# Mutations in a designed binder for a bacterial IMPDH

The target is a bacterial inosine-5'-monophosphate dehydrogenase, or a part of it; this enzyme catalyzes a key step in making guanine nucleotides. The binder is a small helical protein of 89 residues.

Target sequence: MKQDLVKHWMTRDVITITPDTSLHEAHRLMTEKRIRRLPVTAHGKVVGIITLGDVRSAEPSAASTLSVWEMNNLLAKLKVSEIMTRDPVTISQEATISTVAEIMLEKKFSGLLVVDETGKLVGIITESDIFRLVVREWGRT

Starting binder sequence: ESRRERERREGREIIEELLENKEEVLDFFESEDFNEYEQLLVLAILFVLYFGGDDDDNREFYMEMVDFFGRARDDEFFQEILRRFRRRR

Here is the predicted structure of the unmutated complex.
Amino acid sequence: MKQDLVKHWMTRDVITITPDTSLHEAHRLMTEKRIRRLPVTAHGKVVGIITLGDVRSAEPSAASTLSVWEMNNLLAKLKVSEIMTRDPVTISQEATISTVAEIMLEKKFSGLLVVDETGKLVGIITESDIFRLVVREWGRT
Amino acid sequence: ESRRERERREGREIIEELLENKEEVLDFFESEDFNEYEQLLVLAILFVLYFGGDDDDNREFYMEMVDFFGRARDDEFFQEILRRFRRRR
């Protein structure tokens, strides 16, 4: 476990969005693909990360008197860039899982963007990935 | 009640106990040394304390934790960690 590398446990086929993606589209994509985190890219560069919690916190609350159509229209105008976390924490795909766990616990941040030696996004690793490793190692004993 | 359902009920009970006693659990972990095997359980518990809420955003991860702790409940090392924590109190 301590010597396992991020690249062996990360999710590789990372779905990304752009800063101009609407909040409605981001929410729809997260729901349909069952993902909780989306990297935000512009011109091939990671510029942010947005979570399902971020999207839900930005949506109009039950206090709204808007119709469903009016609500969807409003959400279509809100952009990911308005609520995303900028300068997301990244980590090398060659880093150890122990390093990832330390960062997650120290910073209380549950998802890290994984980059290669050139800084290109190659994956994402989450608290669920770390926990699954723990479960696997436990089953081996 | 099936074995799977019993394990899930017990896993939820363990998670609730850990969350209700978060500060004491953290103090215990800071004051004790753990071997390599015990460190796996310590890491799992730390993830419960920091990421373990049961809400719509976290439901899938929460159920993974429930399943793990239900299975780990009968483990001698897990029970020894709990006993050491309970004795310290």

The site centers on a target helix whose residues F131, V134, V135 and W138 offer a greasy, partly aromatic surface. Beside it lie A101, M104 and L105 on another helix, and the loop residues K108 to S110. Charged residues, including R36, R132 and E137, dot the edges. The binder covers this surface mainly with its helices 2 and 3. Structures and outcomes here are both computed: each verdict reports how a model sees the interface, and nothing has been measured at the bench.

1. Does F61W + R71Y bring about stronger binding than that of the starting design? No, the prediction is weaker binding, so the starting design remains the running best. Both positions are on binder helix 3. W61 keeps the neighbors F61 had, target E127, S128 and F131, while Y71 gains a contact with target W138 where R71 only grazed V135. The listed contacts therefore don't explain the loss, and the pair leaves open which mutation causes it.

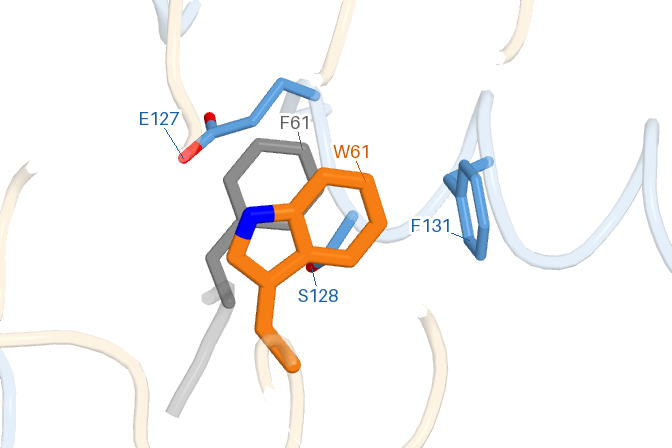
Close-up of F61W, with the old side chain in gray, the new one in orange and target residues E127, S128 and F131 in blue. Dashes in these pictures mark polar contacts in a single prediction; only those that persist from model to model count as bonds in the text.

2. How does Y37R change binding to the target? It boosts it, by a large predicted margin, and R37 is carried forward in the new running best. Position 37 is on binder helix 2, near the end of the target chain. Y37 touches target W138 and T141 and hydrogen-bonds to T141. R37 still lies against W138, but its side chain now hydrogen-bonds to that residue's backbone; elsewhere, binder L40 loses its contact with target M1. A likely reason for the gain is that arginine's long, polar side chain can reach the backbone while still covering the tryptophan.

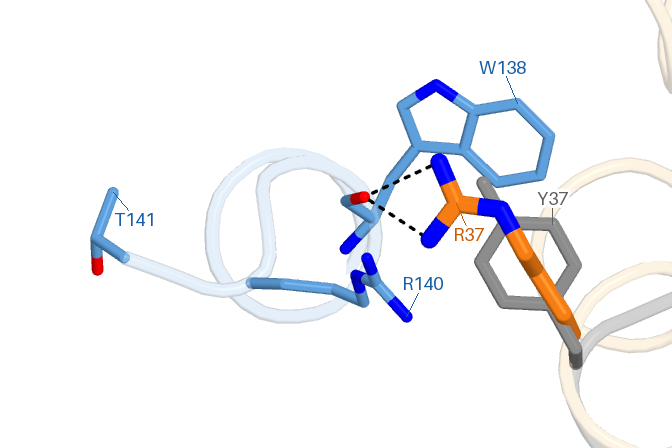
Close-up of Y37R with target residues W138, R140 and T141.

3. Does F61R + F68I cost us anything in binding to the target? Yes, a large predicted loss, and the running best stays. In that design both phenylalanines sit on binder helix 3: F61 against target E127, S128 and F131, and F68 against F131, V135 and W138. With the two mutations together, the model no longer settles on a reliable placement, so there are no new contacts to compare. One plausible reason is that the pair removes two aromatic rings from a greasy surface, though the share of each mutation is unknown.

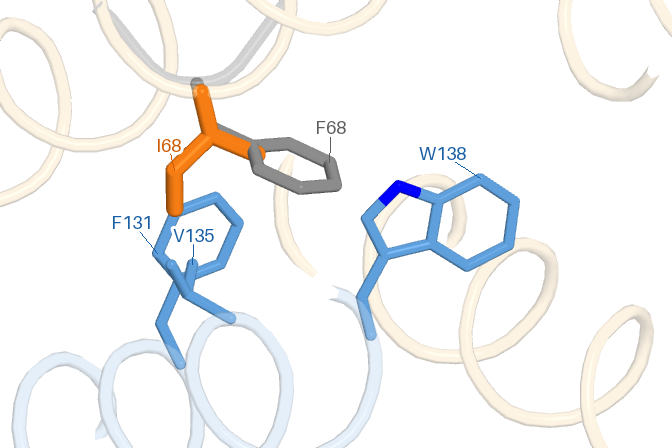
Close-up of F68I, laid onto the earlier design's pose, with target residues F131, V135 and W138.

4. Is D57V + D75F likely to be harmful to binding? Yes, likely harmful, and the running best is unchanged. Both are loop positions. D57 pairs its charge with target R56, and its backbone hydrogen-bonds to target R36; V57 keeps no steady contact. F75 still touches target W138, as D75 did. There is some compensation, since binder D56 forms a salt bridge with R36 and binder E64 reaches F131. The loss probably owes something to valine having no charge to offer R56, but D75F is not tested apart from it.

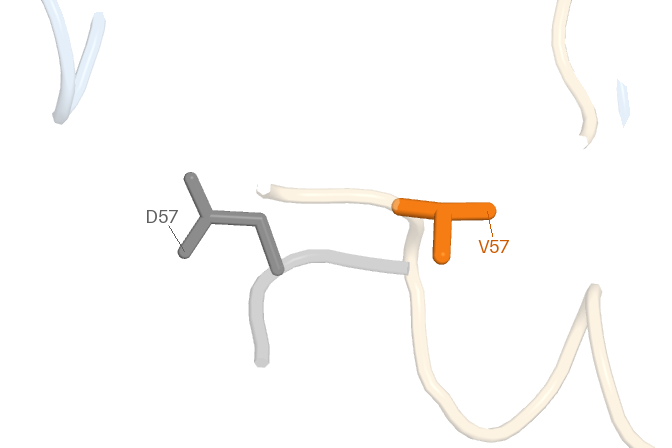
Close-up of D57V, with the old binder laid onto the new pose and no target residue close enough to be drawn.

5. Does E36R + L41A improve binding, or is it a liability? It's a liability, with a large predicted loss, and the running best stands. Both residues are on binder helix 2. E36 has only a marginal contact with target K2, whereas R36 forms a salt bridge with target E137. A41 still touches target W138, as L41 did, but with a smaller side chain. Meanwhile binder R37 loses its hydrogen bond to the W138 backbone, F51 its contact with K108, and F69 its contact with F131. The new salt bridge evidently doesn't make up for the whole change, though the pair can't say which mutation does the harm.

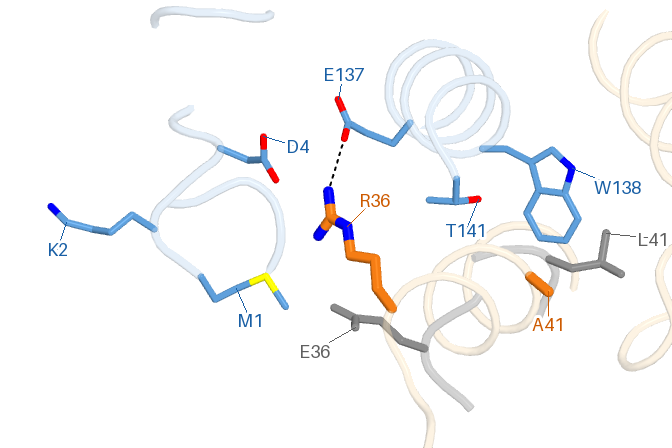
Close-up of E36R and L41A with target residues M1, K2, D4, E137, W138 and T141.

6. Does N58D + F68I damage binding to the target? It does; binding suffers heavily in the prediction, and neither mutation is kept. N58, in a binder loop, hydrogen-bonds to target R36, and F68 lies against target F131, V135 and W138. The double mutant gets no dependable placement, so the fate of these contacts is unknown. An aspartate near an arginine isn't an obvious problem, so losing the ring at 68 is the likelier suspect, but only a suspect.

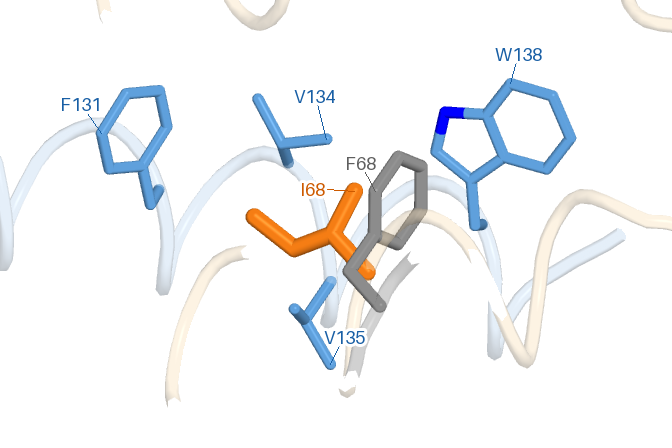
Close-up of F68I with target residues F131, V134, V135 and W138.

7. Does F47L bring about stronger binding than that of the running best? No; predicted binding about matches it, and F47 stays. This residue of binder helix 2 reaches A101, M104, L105, E127 and I130 on the target. L47 touches fewer residues, I130 and F131. Leucine is still greasy, which may be why the narrower set of contacts costs so little.

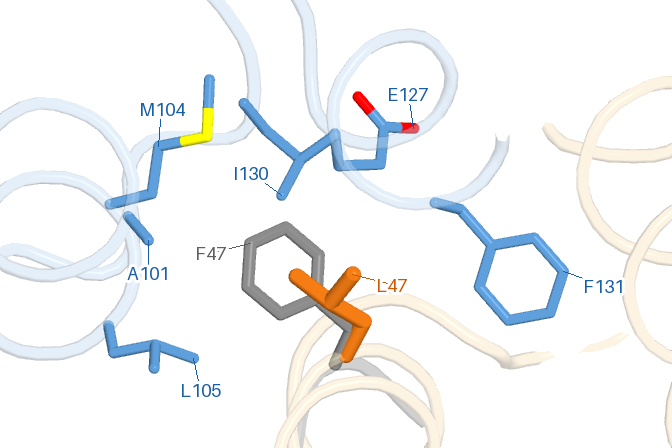
Close-up of F47L with target residues A101, M104, L105, E127, I130 and F131.

8. How does R71K change binding to the target? It leaves predicted binding about as it is, and the running best is kept. In this design neither R71 nor K71, on binder helix 3, has a steady contact with the target. The swap also preserves the positive charge, so a neutral result is unsurprising.

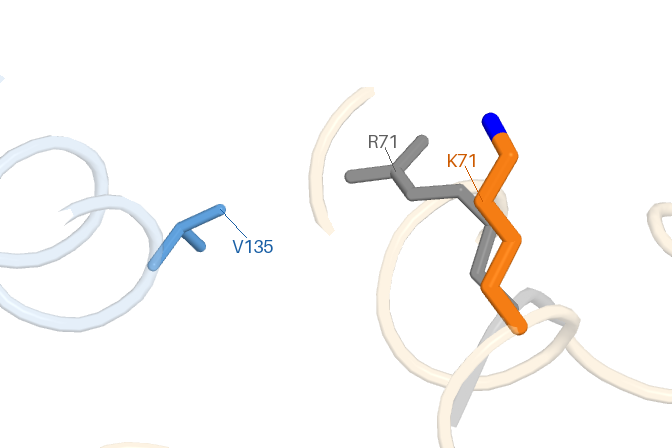
Close-up of R71K with target residue V135.

9. Does A44E + F47I cost us anything in binding to the target? Yes, a great deal of predicted binding is lost, and the running best holds its place. Both positions face the target from binder helix 2: A44 touches F131, and F47 spans A101 to I130. The model finds no trustworthy placement for the double mutant. A likely reason is that E44 brings a charge to a greasy spot. F47L is neutral, but that doesn't clear isoleucine, so the blame stays unassigned.

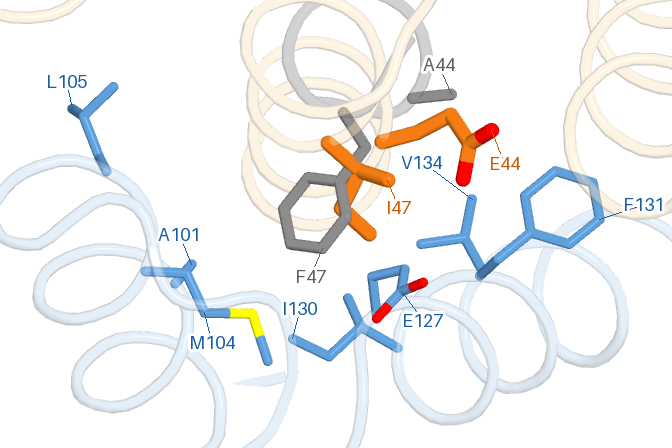
Close-up of F47I and A44E with target residues A101, M104, L105, E127, I130, F131 and V134.

10. Is L40H likely to be harmful to binding? Yes, likely harmful, and L40 is retained. On binder helix 2, L40 and H40 both touch target E137 and W138, while binder L43 nearby loses its contact with target M1. Histidine is more polar than leucine, which may make it a poorer cover for this surface.

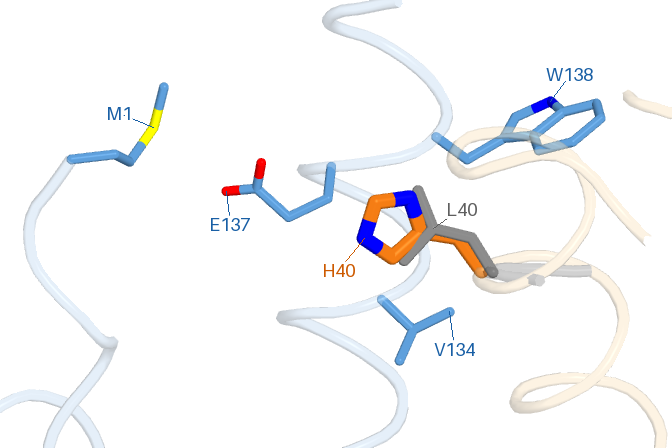
Close-up of L40H with target residues M1, V134, E137 and W138.

11. Does D57E + F68Y improve binding, or is it a liability? It's a liability, with a large predicted loss, and the running best remains. D57 pairs with target R56 and hydrogen-bonds through its backbone to R36; F68 lies against F131, V135 and W138. The changed design has no reliable placement. Glutamate keeps the negative charge and tyrosine keeps the ring, so both swaps look mild. Tyrosine's added hydroxyl may sit badly among greasy neighbors, but the pair doesn't isolate it.

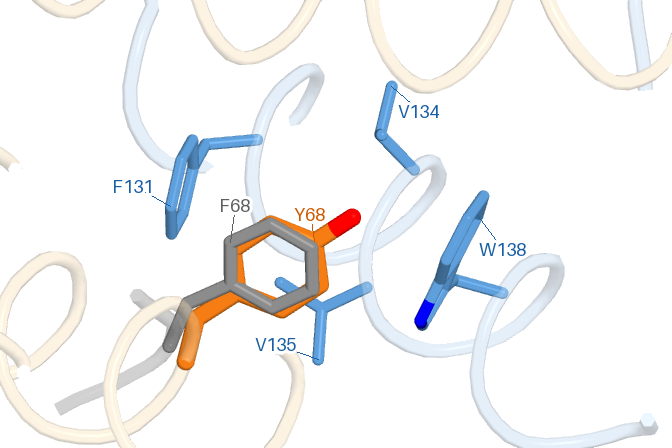
Close-up of F68Y with target residues F131, V134, V135 and W138.

12. Does L46W damage binding to the target? It does; binding suffers badly in the prediction, and L46 stays. Leucine and tryptophan at this helix 2 position both touch target L105, so the contact list doesn't account for the drop. Tryptophan's much greater bulk may be hard to accommodate here.

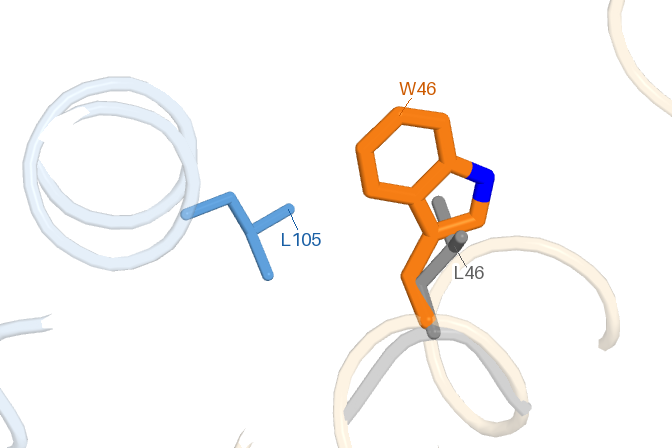
Close-up of L46W with target residue L105.

13. Does A44K bring about stronger binding than that of the running best? No, predicted binding weakens greatly, and A44 is kept. A44 is a small residue of binder helix 2 resting against target F131. With K44 the model commits to no clear placement. Here the mutation acts alone, so the loss belongs to it; a long, charged side chain probably suits this greasy spot poorly.

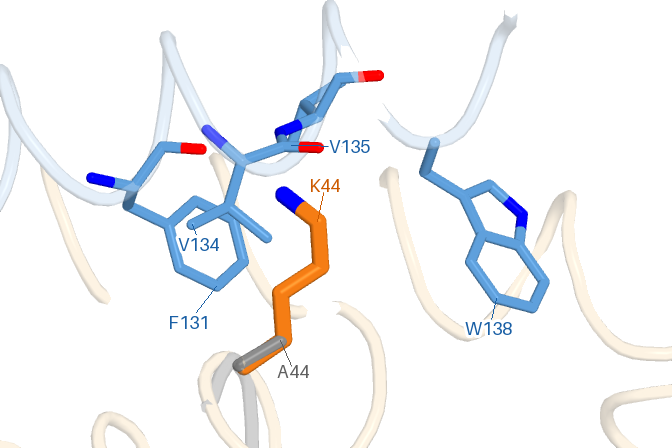
Close-up of A44K, laid onto the earlier design's pose, with target residues F131, V134, V135 and W138.

14. How does Q39R + M65I change binding to the target? It leaves predicted binding about as it is, and neither mutation is adopted. Position 39, on helix 2, has no steady target contact before or after. On helix 3, I65 touches target F131 just as M65 does, one greasy side chain for another. Small shifts roughly offset each other: binder L40 gains V134 and A72 gains W138, while L43 loses M1 and F69 loses F131.

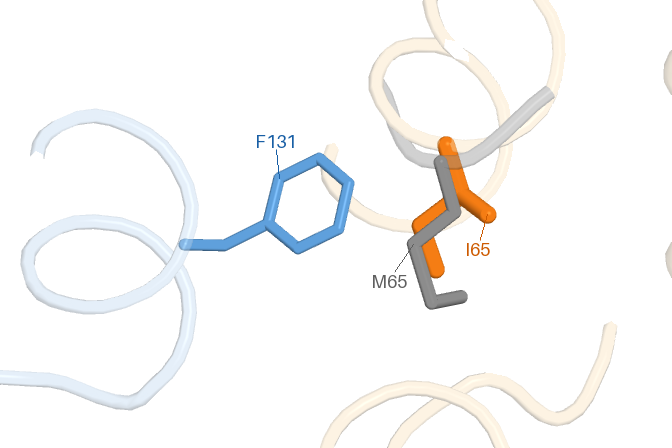
Close-up of M65I with target residue F131.

15. Does E17F + M65A cost us anything in binding to the target? No, it gains predicted binding, and both mutations enter the new running best. Position 17, on binder helix 1, has no steady target contact either way. A65 still touches target F131, with a smaller side chain than M65. Binder F61 loses S128 and F69 loses F131, so the contacts don't explain the gain, nor do they show which mutation earns it.

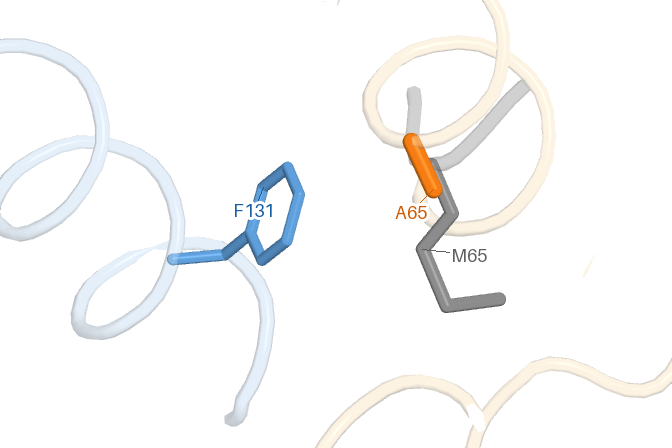
Close-up of M65A with target residue F131.

16. Is R37N + A44S likely to be harmful to binding? Yes, likely harmful, so the running best is unchanged. In it, the R37 side chain hydrogen-bonds to T141 and to the backbone of W138 and T141, and lies against both residues. N37 keeps only a contact with T141. S44 still touches F131, as A44 does. The shorter asparagine probably can't replace arginine's reach, though serine's share is untested.

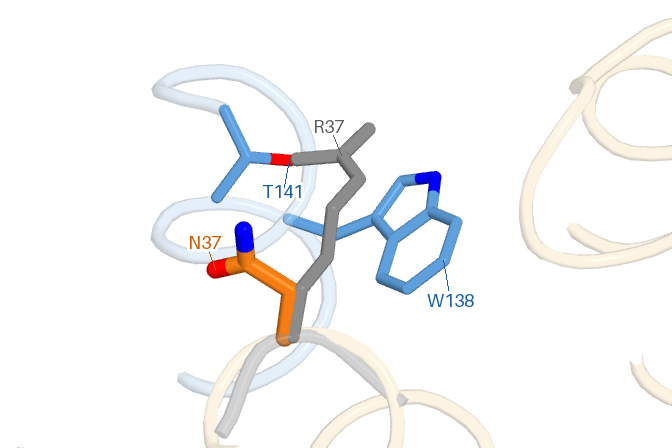
Close-up of R37N with target residues W138 and T141.

The overall best is the design carrying Y37R + E17F + M65A, predicted to bind far better than the start.

Final binder sequence: ESRRERERREGREIIEFLLENKEEVLDFFESEDFNEREQLLVLAILFVLYFGGDDDDNREFYMEAVDFFGRARDDEFFQEILRRFRRRR

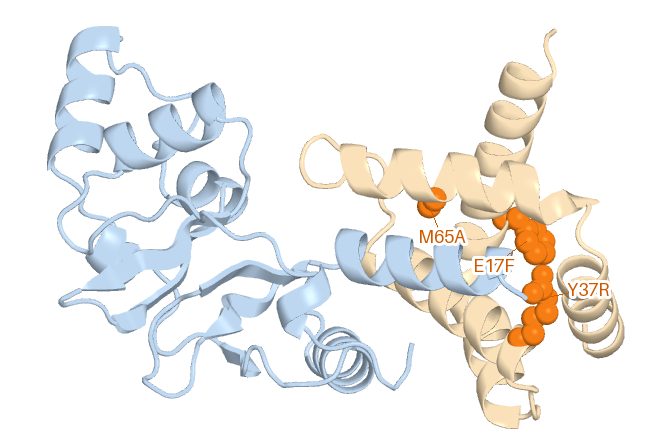
The whole final complex, with the target in pale blue, the binder in pale orange and the side chains that differ from the start as orange spheres.

What does this target want from a binder? The predictions favor a greasy helical face over F131, V134, V135 and W138, with polar contacts at its edges. At binder position 37, they favor a long arginine that reaches the chain end around W138 and T141; tyrosine does less well, and asparagine fares worse in a pair. Position 44 calls for something small and uncharged against F131: lysine alone is very costly, and glutamate appears in a losing pair. Leucine is the better choice at 40 than histidine, and at 46 than tryptophan. Position 47 accepts phenylalanine or leucine.

Phenylalanine at 68 looks valuable, since every design that replaces it loses heavily, but always alongside another mutation. The same caution applies to F61, L41 and the loop residues D57 and N58 near the target's arginines. Position 65 tolerates different greasy side chains, and alanine belongs to a winning pair. Above all, avoid putting charge into the greasy center, and don't assume that a bigger side chain or an added contact means better binding.